Editing a helical minibinder against PTGES3L

The target was isoform 2 of putative protein PTGES3L.

Target sequence: MERQPARTLWYDRPKYVFMEFCVEDSTDVSVLIEDHRVVFSCRNGDGVELYNEIEFYAKVNSKDSQDKRSGRSITCFVRKWKEKVAWPRLTKEDIKPVWLSVDFDNWRDWEGDDEVELAQVEHYAEMHTSHSTHEEIRRL

Starting binder sequence: NDAELTEQIEAMKARLADFLRLLEDPALSGRNRALLRRIIVRLRASIRRMERRRAARRRRARQ

Backbone model:
């Protein structure tokens, strides 16, 4: 693949895998979440095309997954098919792409309940859409 | 149930193994290295806690 990948951060929880494509001022954003992979593409603020294709470690429920966009990034909330099983890596193959990193700032012990996970998904989406009101002309 | 807990424990052990390998990566920033060390300590504690939960459930299931 000759296309440039976006820098990507990830972590997981019992029910969800969280991914962030770190692209500011993106246009032409396309996110396709399928049961075994995600395909992301966009054009960044400099007009450069970015592309990521990530085959997941394990099956996800694409119909119960979503993405949210902001001026700072695109975030995916990927629902695991099999809950409460930690993913040792995001990818099916044991590879370490330079553009893919664990989001250590958001890692925590798996002692939270389902309500906390759902609230985090909703809060994350709100933060990504409304947090940047001074730099973005978007309002919720 | 016991099969679910066993699978969860083994997955967390696999995560621990991956994080231990990542700790050896010279490209890892000092900040992220410090975070990862703390995460590894907590992950080991979580694994021990889950193992104790499984043992307790096994004892109750035998009654």
């Amino acid at each position: 693949m000759e296309r440039q990948p976006a820098r990507t951060l990830w972590y997981d929880r019992p029910k969800y895998v969280f991914m962030e494509f770190c692209v500011e001022d993106s246009t032409d954003v396309s996110v396709l979440i399928e049961d075994h992979r995600v395909v992301f593409s966009c054009r960044n603020g400099d007009g450069v095309e970015l592309y990521n294709e990530i085959e997941f470690y394990a099956k996800v429920n694409s119909k119960d997954s979503q993405d949210k966009r902001s001026g700072r990034s695109i975030t995916c909330f990927v629902r695991k098919w099999k809950e409460k099983v930690a993913w040792p890596r995001l990818t099916k193959e044991d590879i370490k792409p330079v553009w893919l990193s664990v989001d250590f700032d958001n890692w925590r012990d798996w002692e939270g309940d389902d309500e906390v996970e759902l609230a985090q998904v909703e809060h994350y989406a709100e933060m990504h859409t409304s947090h940047s009101t001074h730099e973005e002309i978007r309002r919720l | 149930n016991d099969a679910e807990l066993t699978e969860q424990i083994e997955a967390m052990k696999a995560r621990l193994a991956d994080f231990l390998r990542l700790l050896e990566d010279p490209a890892l920033s000092g900040r992220n290295r410090a975070l990862l060390r703390r995460i590894i300590v907590r992950l080991r504690a979580s694994i021990r806690r889950m193992e104790r939960r499984r043992a307790a459930r096994r004892r109750r299931a035998r009654q």

All structures and binding effects described here were computed, and none were measured.

The first mutant, R15P/D18E/L22I, was predicted to bind worse than the starting design, which served as the template. On the binder's first helix, R15 had reached the target's D12, A86 and W87 backbone, D18 had paired with its K96, and L22 had rested on its F104. The mutant could not be placed reliably. Proline disrupts helices, making it a plausible but unproven culprit.

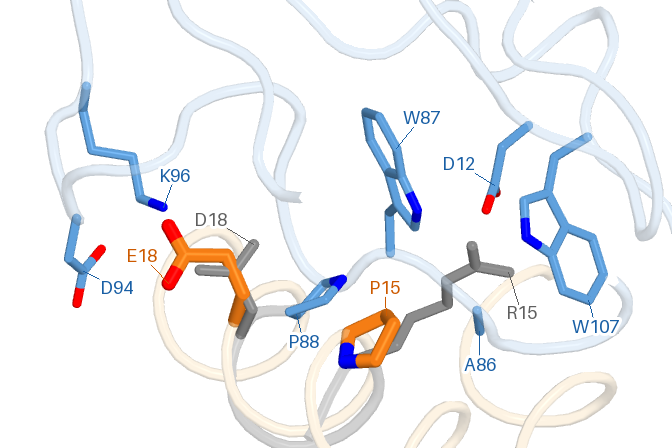
R15P and D18E near target D12, W87 and K96, with the mutant laid onto the earlier pose, old side chains gray, new ones orange and target residues blue. Dashes in these pictures mark polar contacts in a single prediction; the text counts only contacts that most of the models share.

R15K/R49A was expected to be a weaker binder. Lysine kept the charge at position 15 but offered fewer hydrogen-bonding options, while alanine on the second helix could not replace R49's salt bridge to target E111. With no trustworthy pose, neither explanation could be checked.

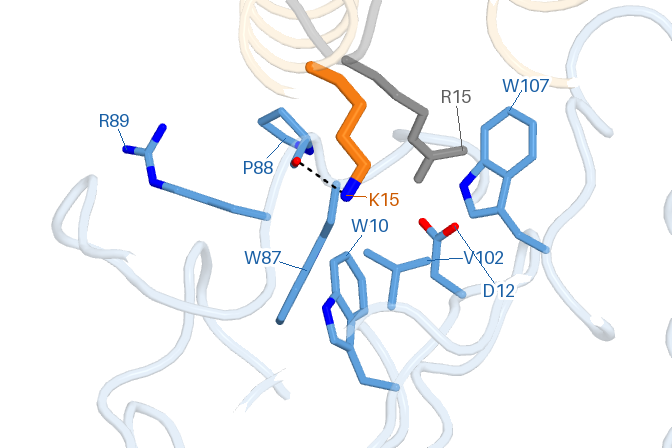
R15K beside target D12, W87 and P88.

D18E alone was predicted to bind far better, and it became the template. Like aspartate, the glutamate formed a salt bridge with target K96 while lying near the similarly charged D94, so the contacts did not explain the gain. Its longer reach and greater preference for helices may have helped.

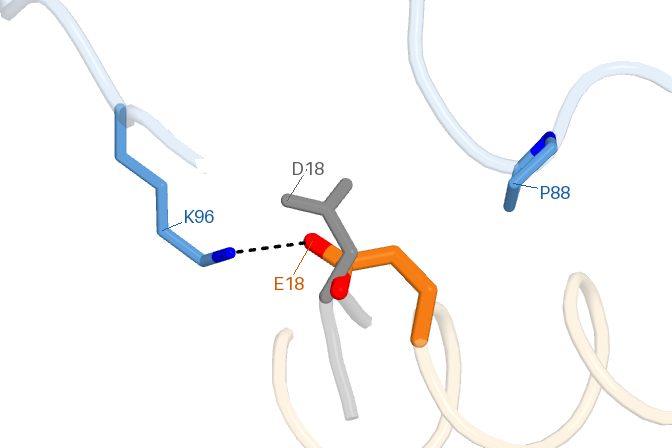
D18E with target P88 and K96.

The mutant S46A/M50K was predicted to boost binding and was carried forward. Neither second-helix position had held a steady contact before. Now A46 grazed the target's G112, and K50 brought a positive charge to the edge of its acidic E111 and D114. The binder also shifted, with R15 taking over the E111 salt bridge from R49, so the credit could not be assigned to either edit.

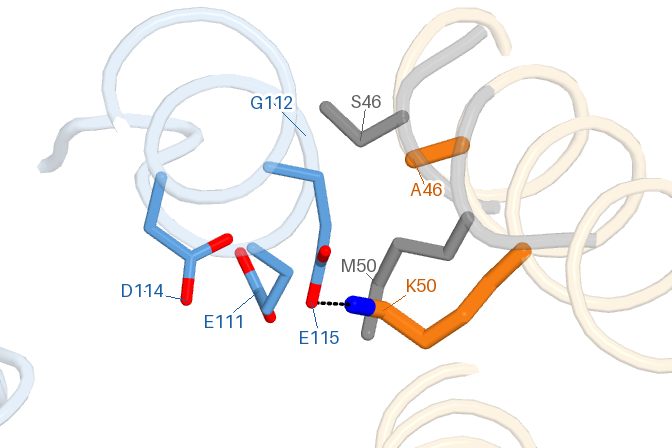
S46A and M50K near target E111, G112 and D114.

E7H/R15H was predicted to bind worse. Binder position 7 lost its salt bridge to target K82, and position 15 lost its bridges to target D12 and E111. Both histidines made backbone hydrogen bonds in a shifted pose, but these mostly neutral rings apparently could not make up for the missing charge pairs.

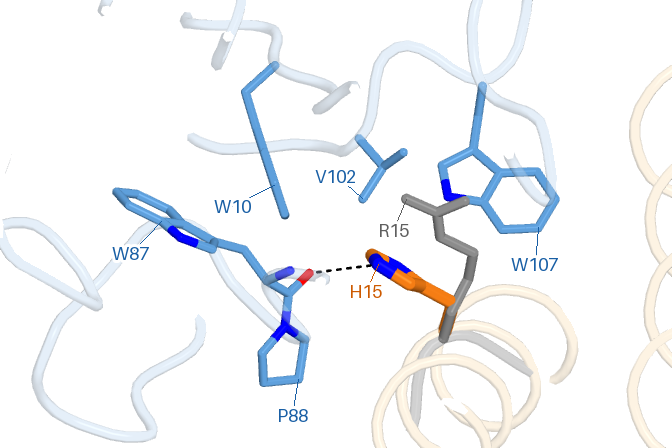
R15H among target W10, W87 and W107, with the old binder laid onto the new pose.

L5F left predicted binding about the same, and the template was kept. Neither leucine nor phenylalanine at this early first-helix position engaged the target steadily, so the ring seemed to add nothing.

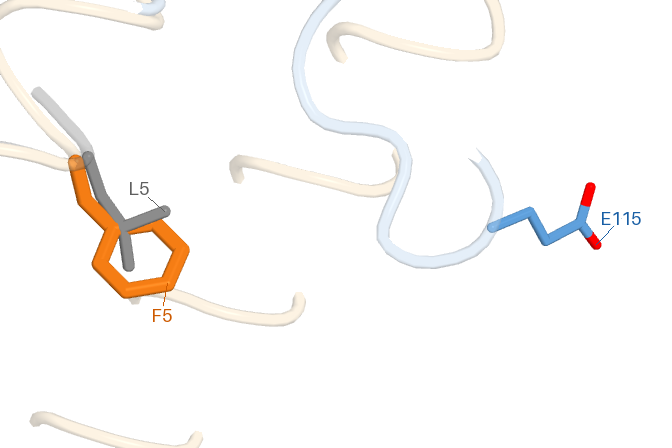
L5F and target E115.

Q8W was expected to be a far weaker binder. The binder's glutamine had only brushed target K84, yet with tryptophan there, no dependable pose emerged. A bulky ring may not fit this polar edge of the interface.

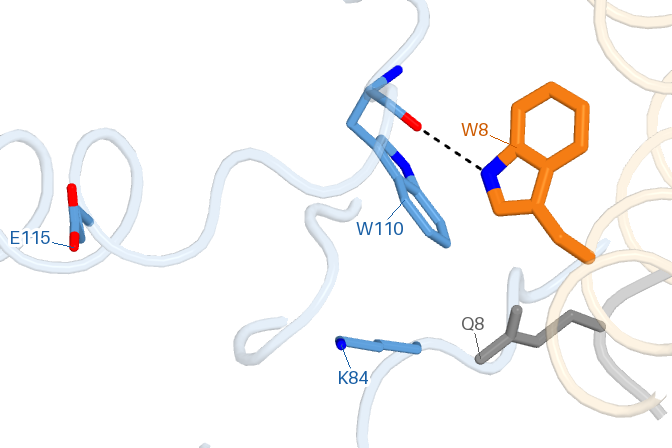
Q8W near target K84, W110 and E115.

The pair N32L/L35W was predicted to diminish binding sharply. Both original residues, on the second helix, had lain against target F104, and the mutant's placement was uncertain. Greasier side chains might seem suited to a phenylalanine, but these may have crowded it.

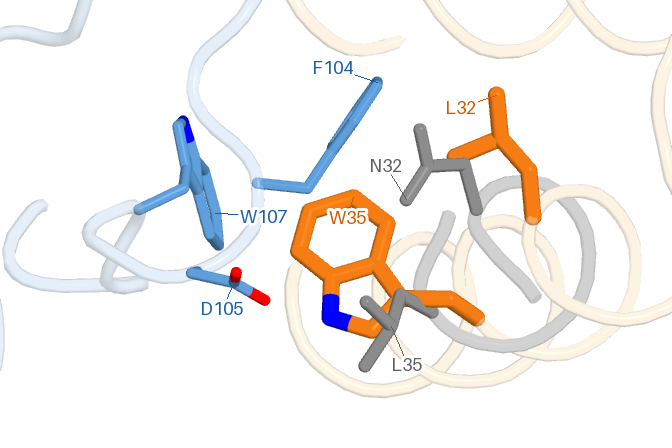
N32L and L35W around target F104, D105 and W107.

With Q8E, predicted binding was essentially unchanged, and the edit was not kept. The binder's new glutamate settled against target K84 without forming a salt bridge. Alongside the tryptophan result, this suggested that size mattered more than charge here.

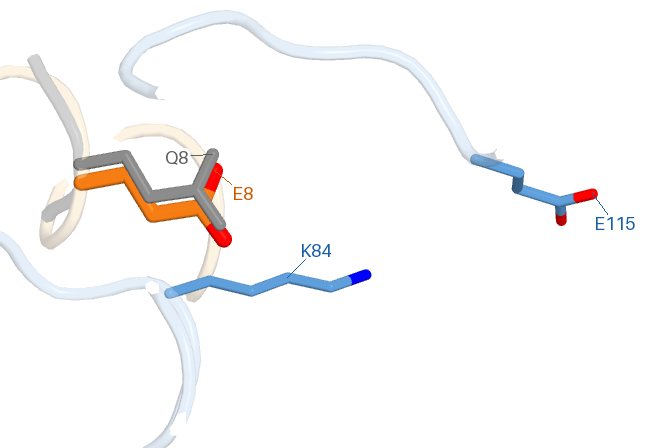
Q8E with target K84 and E115.

A3E/E18Y/I39V was expected to be a weaker binder. Position 3 stayed clear of the target. Binder E18 had by now been pairing with target R89, and tyrosine could only lean against that residue and P88. On the second helix, the shorter V39 kept target W107 but let go of F104. Either loss could have contributed.

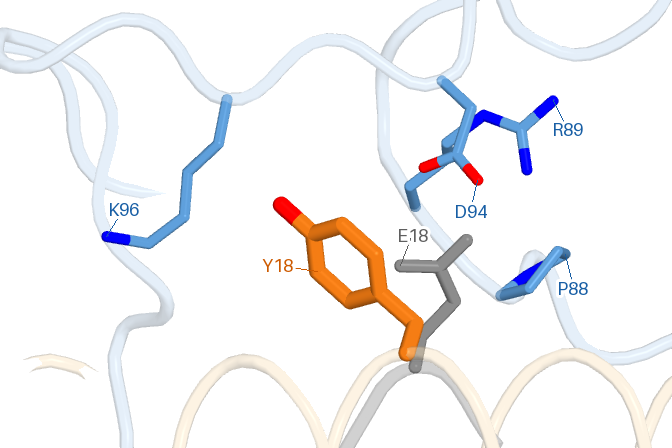
E18Y among target P88, R89, D94 and K96.

R15V/R21K/I39V was predicted to bind better and became the new template. V15 gave up arginine's salt bridges and backbone hydrogen bond but kept a compact nonpolar contact with target A86 and P88. K21 lost R21's bridge to target D94, and V39 again held only W107. As the pose shifted, binder F19 gained target F104 and binder L43 gained W107. Improved hydrophobic packing may have outweighed the lost polar contacts, though no edit was tested alone.

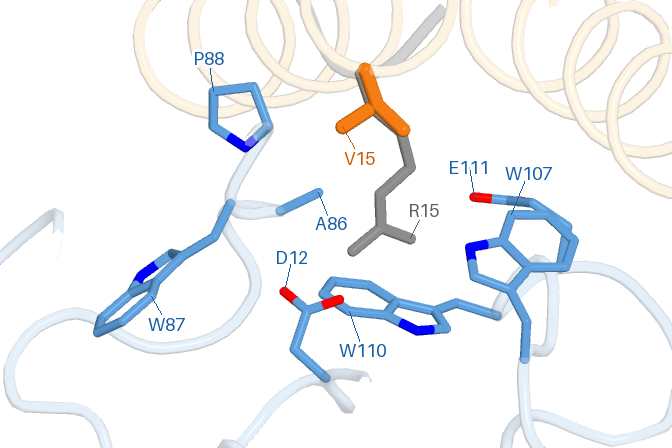
R15V near target D12, A86, P88 and E111.

A46G was predicted to diminish binding. In the template, the binder's alanine sat against target D109, which glycine scarcely reached. Losing the methyl group probably cost both that contact and some helix stability.

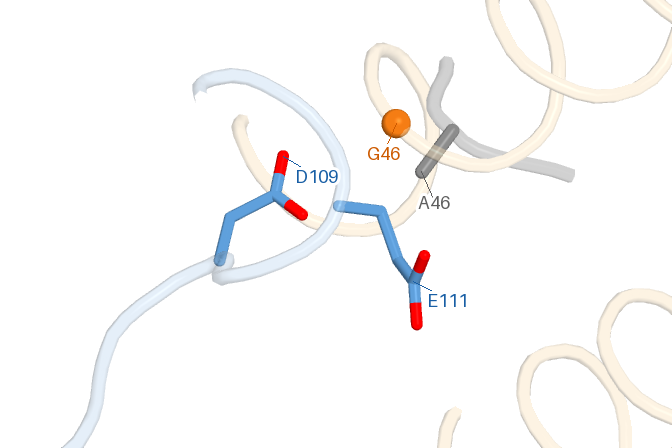
A46G beside target D109 and E111.

A46K, at the same position, was predicted to bind far worse. The lysine lay against target E111 instead of D109 and formed no salt bridge despite the acidic surroundings. With glycine also unfavorable, the site appeared to suit a small, helix-forming side chain.

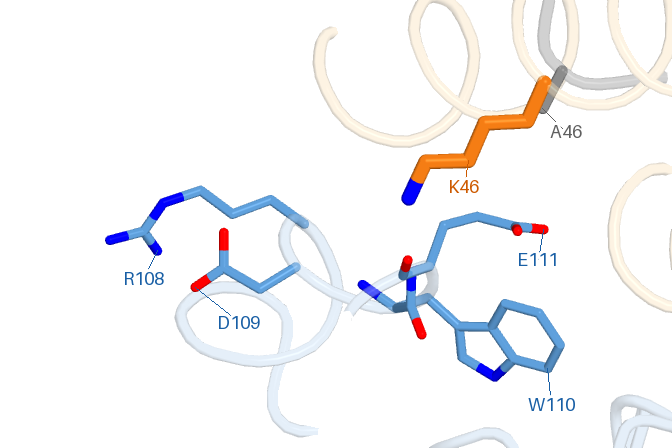
A46K along target residues R108 to E111.

The mutant N32L/L36R/R42M was expected to be a much weaker binder. Binder L36 had packed against target F104, while N32 lightly touched that ring and R42 skimmed target W107 and D109. No reliable complex was obtained. Putting a charge into the hydrophobic patch may have hurt, although N32L was also shared with an earlier mutant predicted to bind much worse.

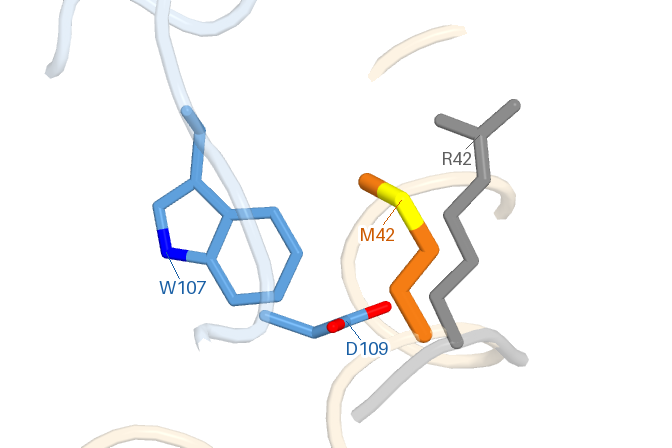
R42M near target W107 and D109, with the mutant laid onto the earlier pose.

E18L was predicted to diminish binding greatly, and its pose was unresolved. The template's glutamate had lain on target P88 and paired with K96. Leucine could supply the packing but not the charge. Since aspartate had also done much worse than glutamate, the position seemed to need both acidity and length.

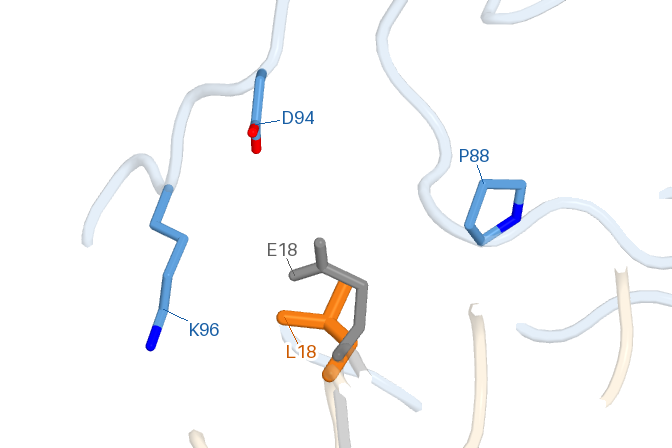
E18L with target P88, D94 and K96.

N32G/R49L was predicted to bind far worse. Both binder residues had made only glancing contacts, N32 with target F104 and R49 with target D109, E111 and G112. The mutant had no convincing placement. Glycine may have loosened the second helix, and leucine removed a positive charge facing an acidic loop.

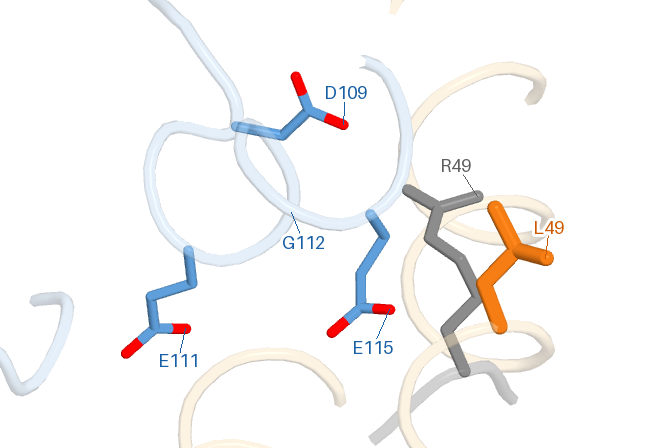
R49L near target D109, E111 and G112.

L35M/R49Y was expected to be a weaker binder. The binder's M35 kept target F104 and added D105, whereas Y49 retained only a faint touch on target E111. Every mutant replacing R49 had fared worse, hinting that its charge helped, but each had carried another edit too.

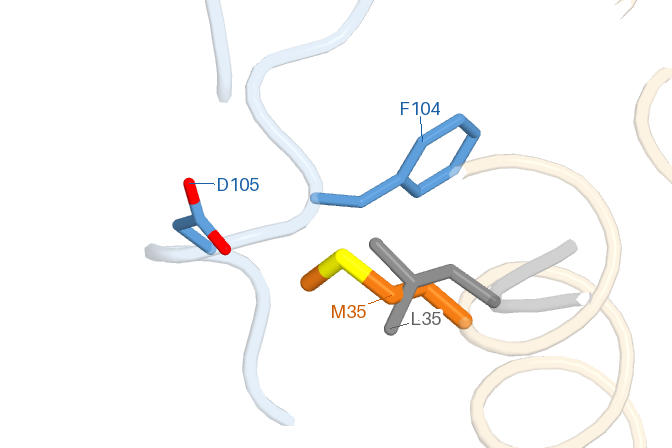
L35M against target F104 and D105.

V15R/L22M was predicted to bind much worse. The restored arginine regained its salt bridges to target D12 and E111 and its hydrogen bond to the W87 backbone, and M22 reached target V102 as well as F104. However, binder F19 lost target W107. That hydrophobic contact may have mattered more than the added ones, though the two edits could not be separated.

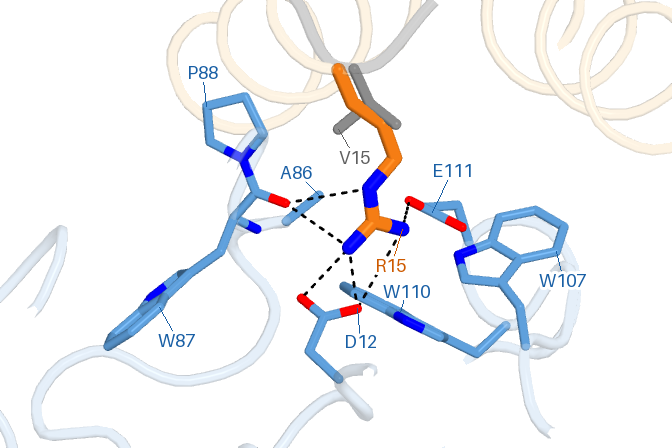
V15R near target D12, W87, W107 and E111.

The best design overall carried R15V/D18E/R21K/I39V/S46A/M50K. It was predicted to bind far better than the starting design, with a confidently modelled interface.

Final binder sequence: NDAELTEQIEAMKAVLAEFLKLLEDPALSGRNRALLRRVIVRLRAAIRRKERRRAARRRRARQ

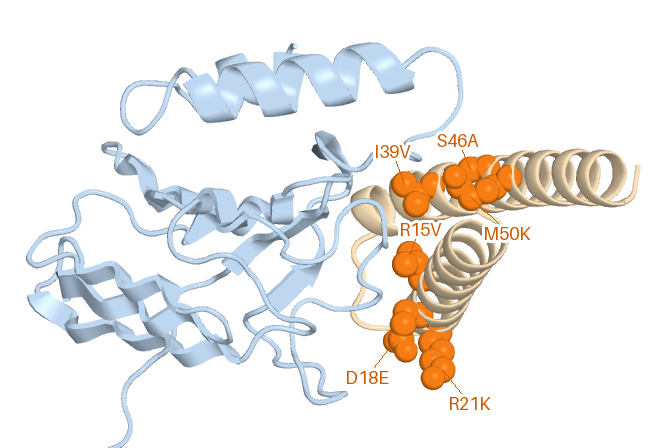
The final complex, with the target pale blue, the binder pale orange and side chains that differ from the start as orange spheres.

For this target, the predictions favor a hydrophobic center built around its F104 and W107. Binder F19 contacted both rings, L22, L35 and L36 covered F104, and V39 and L43 covered W107. Small nonpolar residues suited the target's A86 and P88, which were met by binder A11, A14 and V15, although the valine's benefit was never isolated. The clearest single-edit preferences were glutamate at binder position 18, facing target K96, and alanine at position 46, against target D109.

Around that center, the predictions favor complementary charges, with binder E7 pairing with target K82, R31 with D105, and R53 with E111, and with binder R49 retained near the acidic loop. They argue against tryptophan at position 8, leucine at 18, and glycine or lysine at 46. On the less certain evidence of combined edits, they also discourage proline in the first helix, replacing N32, and adding bulk or charge where the binder covers target F104.